The starting design is a 93-residue minibinder that rests its second, fourth and fifth helices against the target, a bacterial DUF1778 domain-containing protein.

Target sequence: MAETVNFTGSVDRDLLKRAKILAAKSDTSINALFNAELRYLVETFEAAEAGGNQNFRTLLDFSLGRIDDRLAMKTLGIDSDEDLFLLMAQAHLPMPRLPESSTRRMVDDLNALRS

Starting design: MSPNERRLFRAARRAVRSGRSDDPRLLRRIARVAAQFPESAMGRIERIFERAPDDDDRFDDLLRFARDEGTGDGPYFLKILLELRREYARRRR

In silico complex, binder last:
């Protein structure tokens, strides 16, 4: 018998709704999907660590918001947001939310375009 | 190379061959990043790559696409596009 425990967390409301629909369509449960995806994440991280790929650890920390993009890029030895974005995509990790100051700067830059 | 990336590279090559882009390396860089969006977005991105009359108009259209994708990867794509546009402008001077 597999040993399981309960835990409590917060989930994006729209994401949970979409996941429930997916589970129903796939004849499975949210719990089964969650455990499968969590297992995949953990096993992928452990394989990267075992293979000496420290980059995945850094990308995961960035994805989870534990470090910011500047520290992530410095640790990875890269100097562009382009490369960071591509590394995250290759690792199948979601980008974290941009800081509001970065968002404001982008809006200002966009408004200045072609004026 | 993913199917999305291959698709966008072909659109970029067509734009260069038809004289609607003068910076094939930059367009390939943009294509690699844009290919990370879902397949459902590839039609719109491909049309932008191929149909924009020049790279300035292509940047405008891509920036609008990135703004419309305001959640998830959209804001990061917007950030990357603005940086690349500044690089493009500097090289032309």

Binder helix 2 covers the target's Phe85 and Leu86, while aspartates on helix 4 pair with the target's Arg114. From helix 5, Tyr76 nestles among hydrophobic target side chains and Lys79 reaches acidic ones. All structures and binding effects here are computed, so experiments might show something different.

Each mutant is built on the template, the best design so far. Substituted positions belong to the binder, and the partners they touch belong to the target.

Problem: Tell me what Lys79Ile, Arg85Glu and Arg86Lys do to affinity.

Solution: They lower predicted affinity sharply. The mutant cannot be placed reliably on the target. Isoleucine cannot make Lys79's salt bridges to Asp69 and Asp81, a plausible cause, though the other substitutions may contribute.

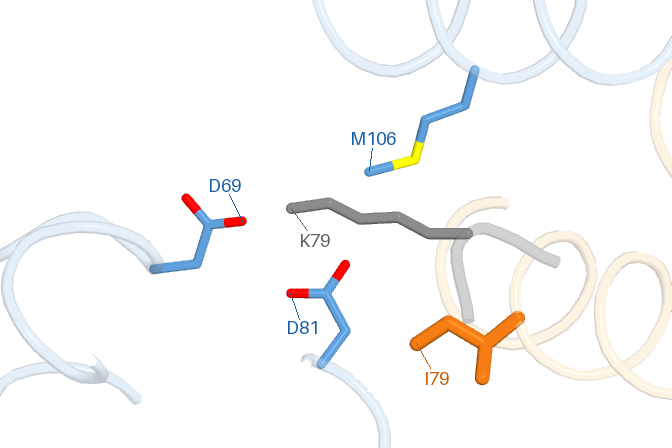
Lys79Ile, with the old side chain gray, the new one orange and the target's Asp69, Asp81 and Met106 blue. In every panel, a dashed line is a polar contact in that particular model; only those that persist from model to model count as bonds in the text.

Problem: Tell me if Arg29Tyr, Gln36Met and Leu78Met compromise binding.

Solution: Yes, predicted binding is severely compromised. In the template, Arg29 pairs with Glu82, Gln36 lies against Phe85, Leu86 and Ala89, and Leu78 touches Met106. Losing the charge pair may matter, but no dependable complex emerges to show it.

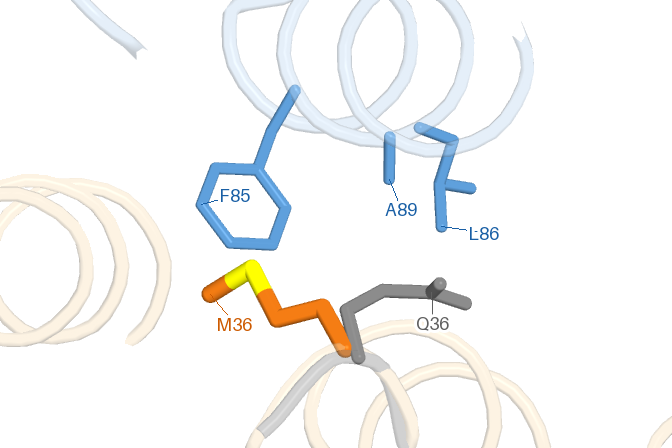
Gln36Met, overlaid on the template's pose, beside the target's Phe85, Leu86 and Ala89.

Problem: In which direction do Val33Leu, Pro75Asp and Tyr76Phe shift affinity?

Solution: Upward; predicted affinity rises greatly, and this mutant becomes the template. Pro75 only leaned on Leu98, whereas Asp75 also hydrogen-bonds to its backbone and forms a salt bridge with Arg97. The longer Leu33 adds Glu82 to its contacts, and Phe76 stays in place without tyrosine's hydrogen bond to the Pro96 backbone. The binder's Gly70 and Asp73 gain hydrogen bonds to the target's Arg97 and Met95. A firmer grip on this target loop probably helps, although no substitution is tested alone.

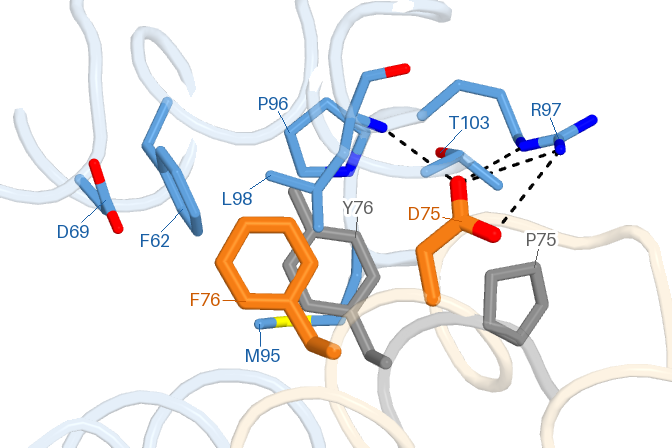
Tyr76Phe and Pro75Asp with the target's Phe62, Met95, Pro96, Arg97 and Leu98.

Problem: Is the mutant with Asp75Tyr and Arg85Lys a stronger binder than the template, or a weaker one?

Solution: A much weaker one, by prediction. Its position on the target is uncertain. Arg85 only grazes Leu113 in the template, so suspicion falls on losing Asp75's salt bridge to Arg97.

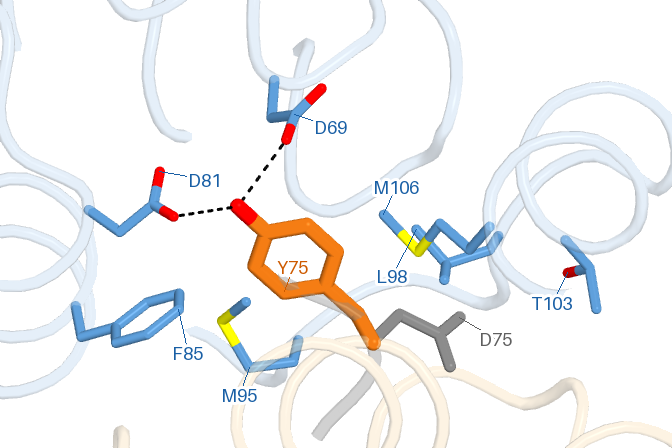
Asp75Tyr with the target's Met95, Leu98, Thr103 and Met106.

Problem: How does the mutant with Arg29Asn, Gly70Tyr and Thr71Asp fare against the target?

Solution: It fares far worse in the prediction. No clear binding mode appears. Asparagine cannot keep Arg29's salt bridge to Glu82, and tyrosine may distort the loop where Gly70's backbone bonds to Arg97.

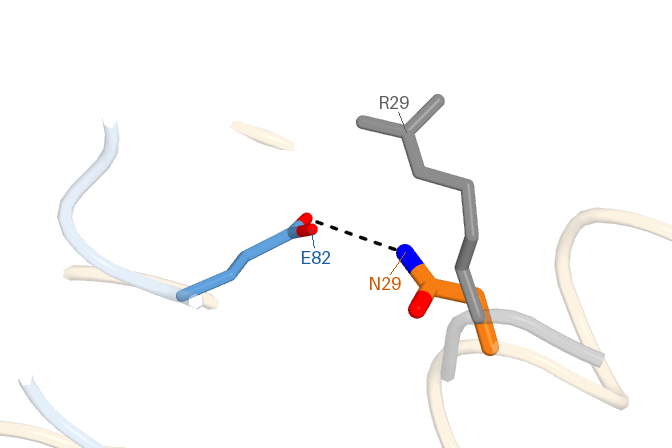
Arg29Asn beside the target's Glu82.

Problem: What do Thr71Tyr and Phe76Ile do to affinity?

Solution: They are predicted to lower it steeply. Thr71 hardly reaches Arg97, but Phe76 is surrounded by target residues, including Phe62, Phe85 and Met95. Isoleucine may fill that pocket poorly, though the mutant yields no trustworthy structure to check.

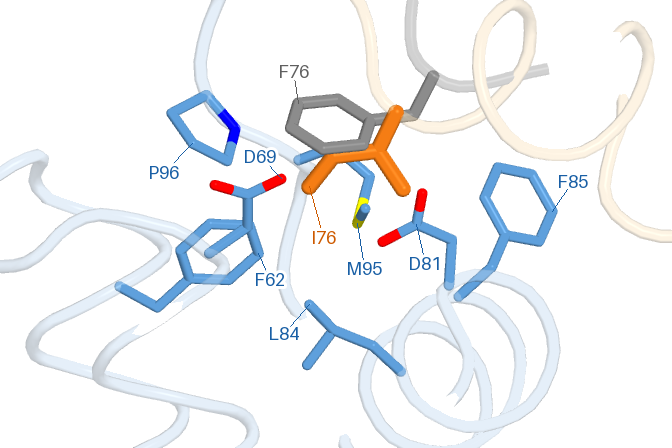
Phe76Ile, overlaid on the template's pose, among the target's Phe62, Phe85, Met95 and Pro96.

Problem: Do Asp60Asn, Asp75Asn and Leu78Ile compromise binding?

Solution: Yes, modelled binding suffers badly. Asn75 loses both the Arg97 salt bridge and the Leu98 backbone bond, and Ile78 only brushes Met106, against which leucine packed. The binder shifts, and its Phe76 leaves the target's Phe62, Asp69 and Leu98. Even similar side chains can apparently unseat an interface.

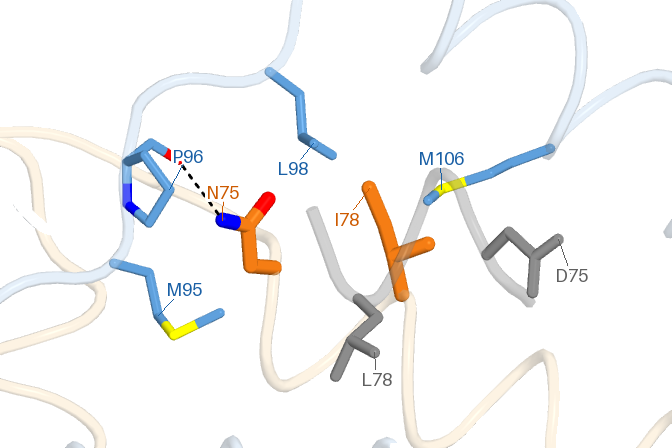
Asp75Asn and Leu78Ile, with the template overlaid on the new pose, near the target's Leu98 and Met106.

Problem: Predict the direction in which Asp73Gln, Asp75Ser and Phe76Arg shift affinity.

Solution: Downward; affinity is expected to drop. Gln73 gives up the Met95 backbone bond, and Ser75 keeps the bond to Leu98 but loses Arg97. Arg76 stays in the pocket and pairs with Asp69, which may partly compensate.

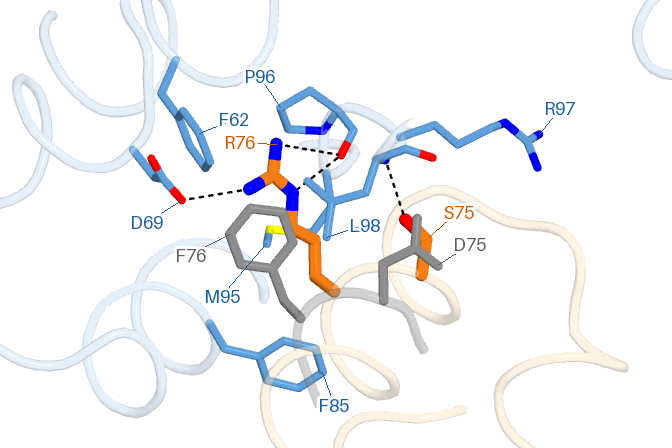
Phe76Arg and Asp75Ser with the target's Phe62, Asp69, Arg97 and Leu98.

Problem: Which better describes Asp73Pro: a stronger binder than the template, or a weaker one?

Solution: Neither; it is predicted to bind about equally, and the template stays. Proline loses the hydrogen bond to Met95 but rests against it and Phe85, while the binder's Phe37 leaves Phe85. The gains and losses seem to cancel.

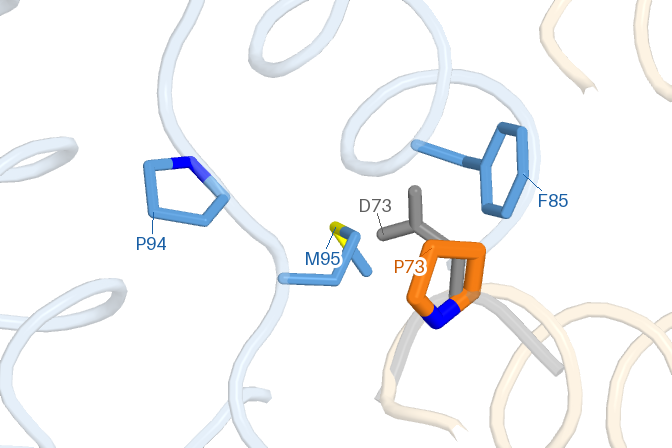
Asp73Pro beside the target's Phe85, Pro94 and Met95.

Problem: Could you describe how the mutant with Gln36Val and Phe76Tyr fares?

Solution: It fares better in the prediction and becomes the template. The restored tyrosine now hydrogen-bonds to Asp69 while its ring retains most of the packing. Val36 keeps Phe85 and Ala89 but lets go of Leu86. A hydroxyl suits the acidic partner and valine suits the nonpolar patch, so either could be responsible.

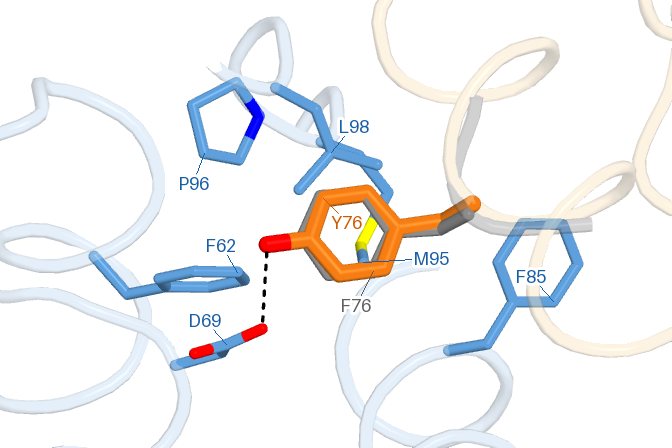
Phe76Tyr among the target's Phe62, Asp69, Phe85, Met95 and Leu98.

Problem: Tell me what Val36Thr does to affinity.

Solution: It leaves predicted affinity about unchanged, and valine stays. Threonine has a similar branched shape and likewise touches Phe85 and Ala89, suggesting that this site tolerates some polarity.

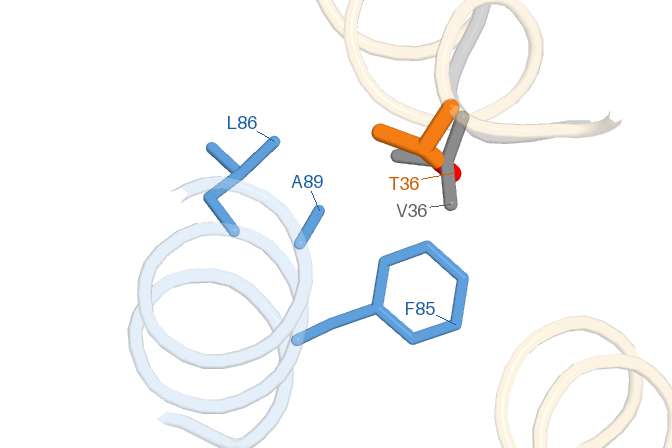
Val36Thr beside the target's Phe85, Leu86 and Ala89.

Problem: Tell me if Pro38Ser, Thr71Asn and Phe77Asp compromise binding.

Solution: Yes, predicted binding is greatly weakened. No convincing complex forms. Pro38 and Thr71 have little or no contact with the target, whereas Phe77 lies against Phe85, so a charge at that hydrophobic spot is the likeliest cause.

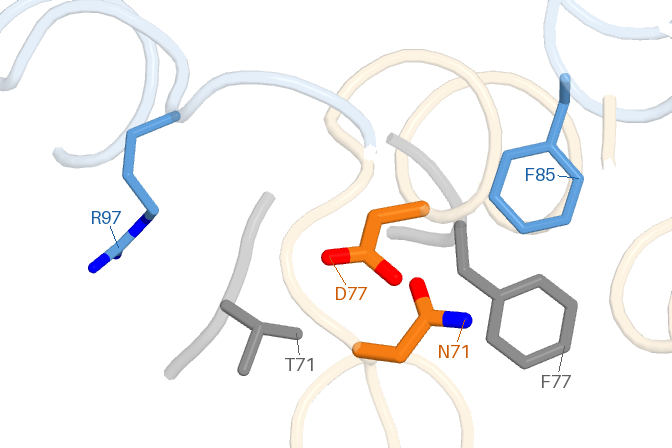
Thr71Asn and Phe77Asp, overlaid on the template's pose, near the target's Phe85 and Arg97.

Problem: Which way do Lys79Trp and Leu82Phe shift affinity?

Solution: Downward; computed affinity falls a long way. Trp79 still touches Met106 but forfeits the salt bridges to Asp69 and Asp81, while Phe82 trades Met106 for Asp109 and Leu110. As with Lys79Ile, the lost positive charge is a reasonable suspect, though neither mutant isolates it.

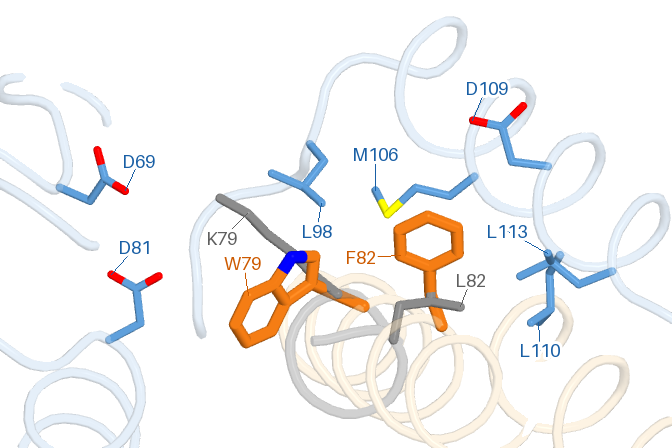
Lys79Trp and Leu82Phe with the target's Asp69, Asp81, Met106, Asp109 and Leu110.

Problem: Do Val36His, Gly72Trp and Asp75Tyr make a stronger binder or a weaker one?

Solution: A far weaker one, by prediction. Its placement is unresolved. Tyrosine again removes Asp75's pairing with Arg97, and tryptophan may crowd the target loop where Gly72 skims Met95, Pro96 and Arg97.

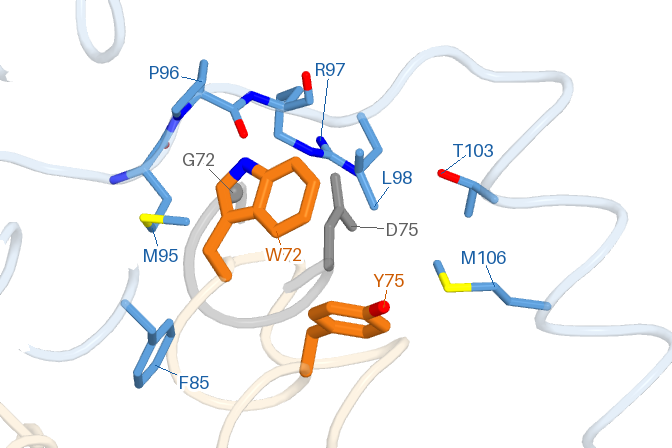
Gly72Trp and Asp75Tyr, overlaid on the template's pose, along the target's Met95, Pro96, Arg97 and Leu98.

Problem: How does Leu63Ala fare compared with the template?

Solution: It is predicted to fare better, and becomes the template. Alanine still touches Leu110. Meanwhile, the binder's Asp56 gains contact with the target's Arg114, Asp57 forms a salt bridge to it, and Arg67 hydrogen-bonds to the target's Thr103. The smaller side chain may let helix 4 settle more comfortably.

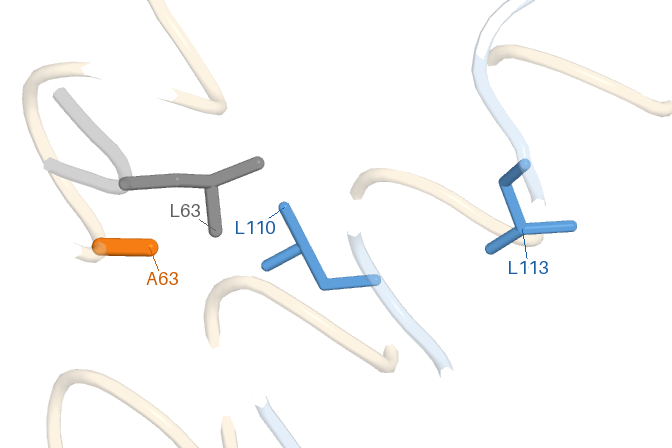
Leu63Ala beside the target's Leu110 and Leu113.

Problem: What does Asp60Leu do to affinity?

Solution: It leaves computed affinity roughly unchanged, so aspartate stays. Leucine swaps the Arg114 salt bridge for packing against Leu110, Asn111 and Arg114. Elsewhere, the binder's Arg85 gains a hydrogen bond and its Arg67 loses one, in what appears to be an even trade overall.

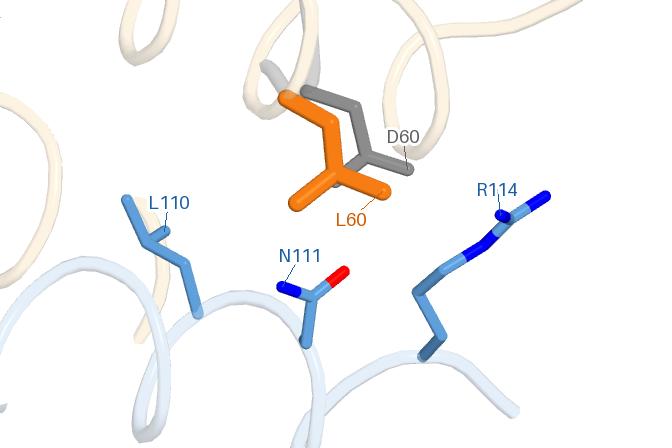
Asp60Leu beside the target's Leu110, Asn111 and Arg114.

The best design overall carries Val33Leu, Gln36Val, Leu63Ala and Pro75Asp, with tyrosine back at position 76. It is predicted to bind far better than the start, through a confidently modelled interface.

Final design: MSPNERRLFRAARRAVRSGRSDDPRLLRRIARLAAVFPESAMGRIERIFERAPDDDDRFDDLARFARDEGTGDGDYFLKILLELRREYARRRR

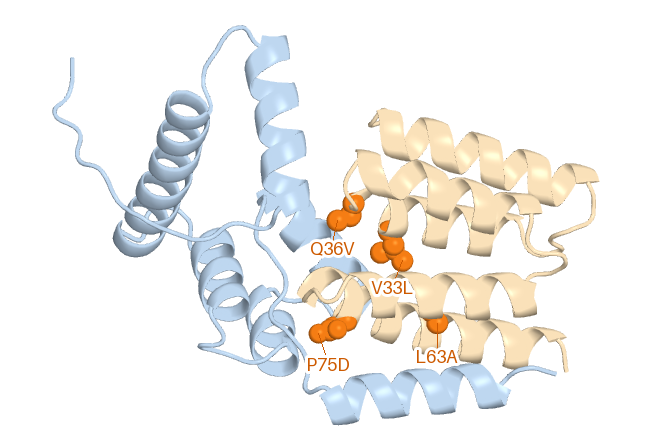
The final complex, with the target pale blue, the binder pale orange and side chains that differ from the start as orange spheres.

For this target, the predictions favor a binder anchored by helix 5: aspartate at 75 for the target's Arg97 and Leu98 backbone, an aromatic ring at 76 for the pocket around Phe62 and Met95, and lysine at 79 for Asp69 and Asp81. They also favor hydrophobic binder residues at 33, 77 and 80 around the target's Phe85, and leucines at 78 and 82 against its Met106. These preferences are inferred from contacts and combined substitutions.

Single substitutions favor alanine over leucine at binder position 63, and allow valine or threonine at 36, aspartate or leucine at 60, and aspartate or proline at 73. The predictions argue against removing the charges at binder positions 29, 75 and 79, replacing the rings at 76 and 77 with non-aromatic side chains, or putting bulky residues in place of the glycines at 70 and 72.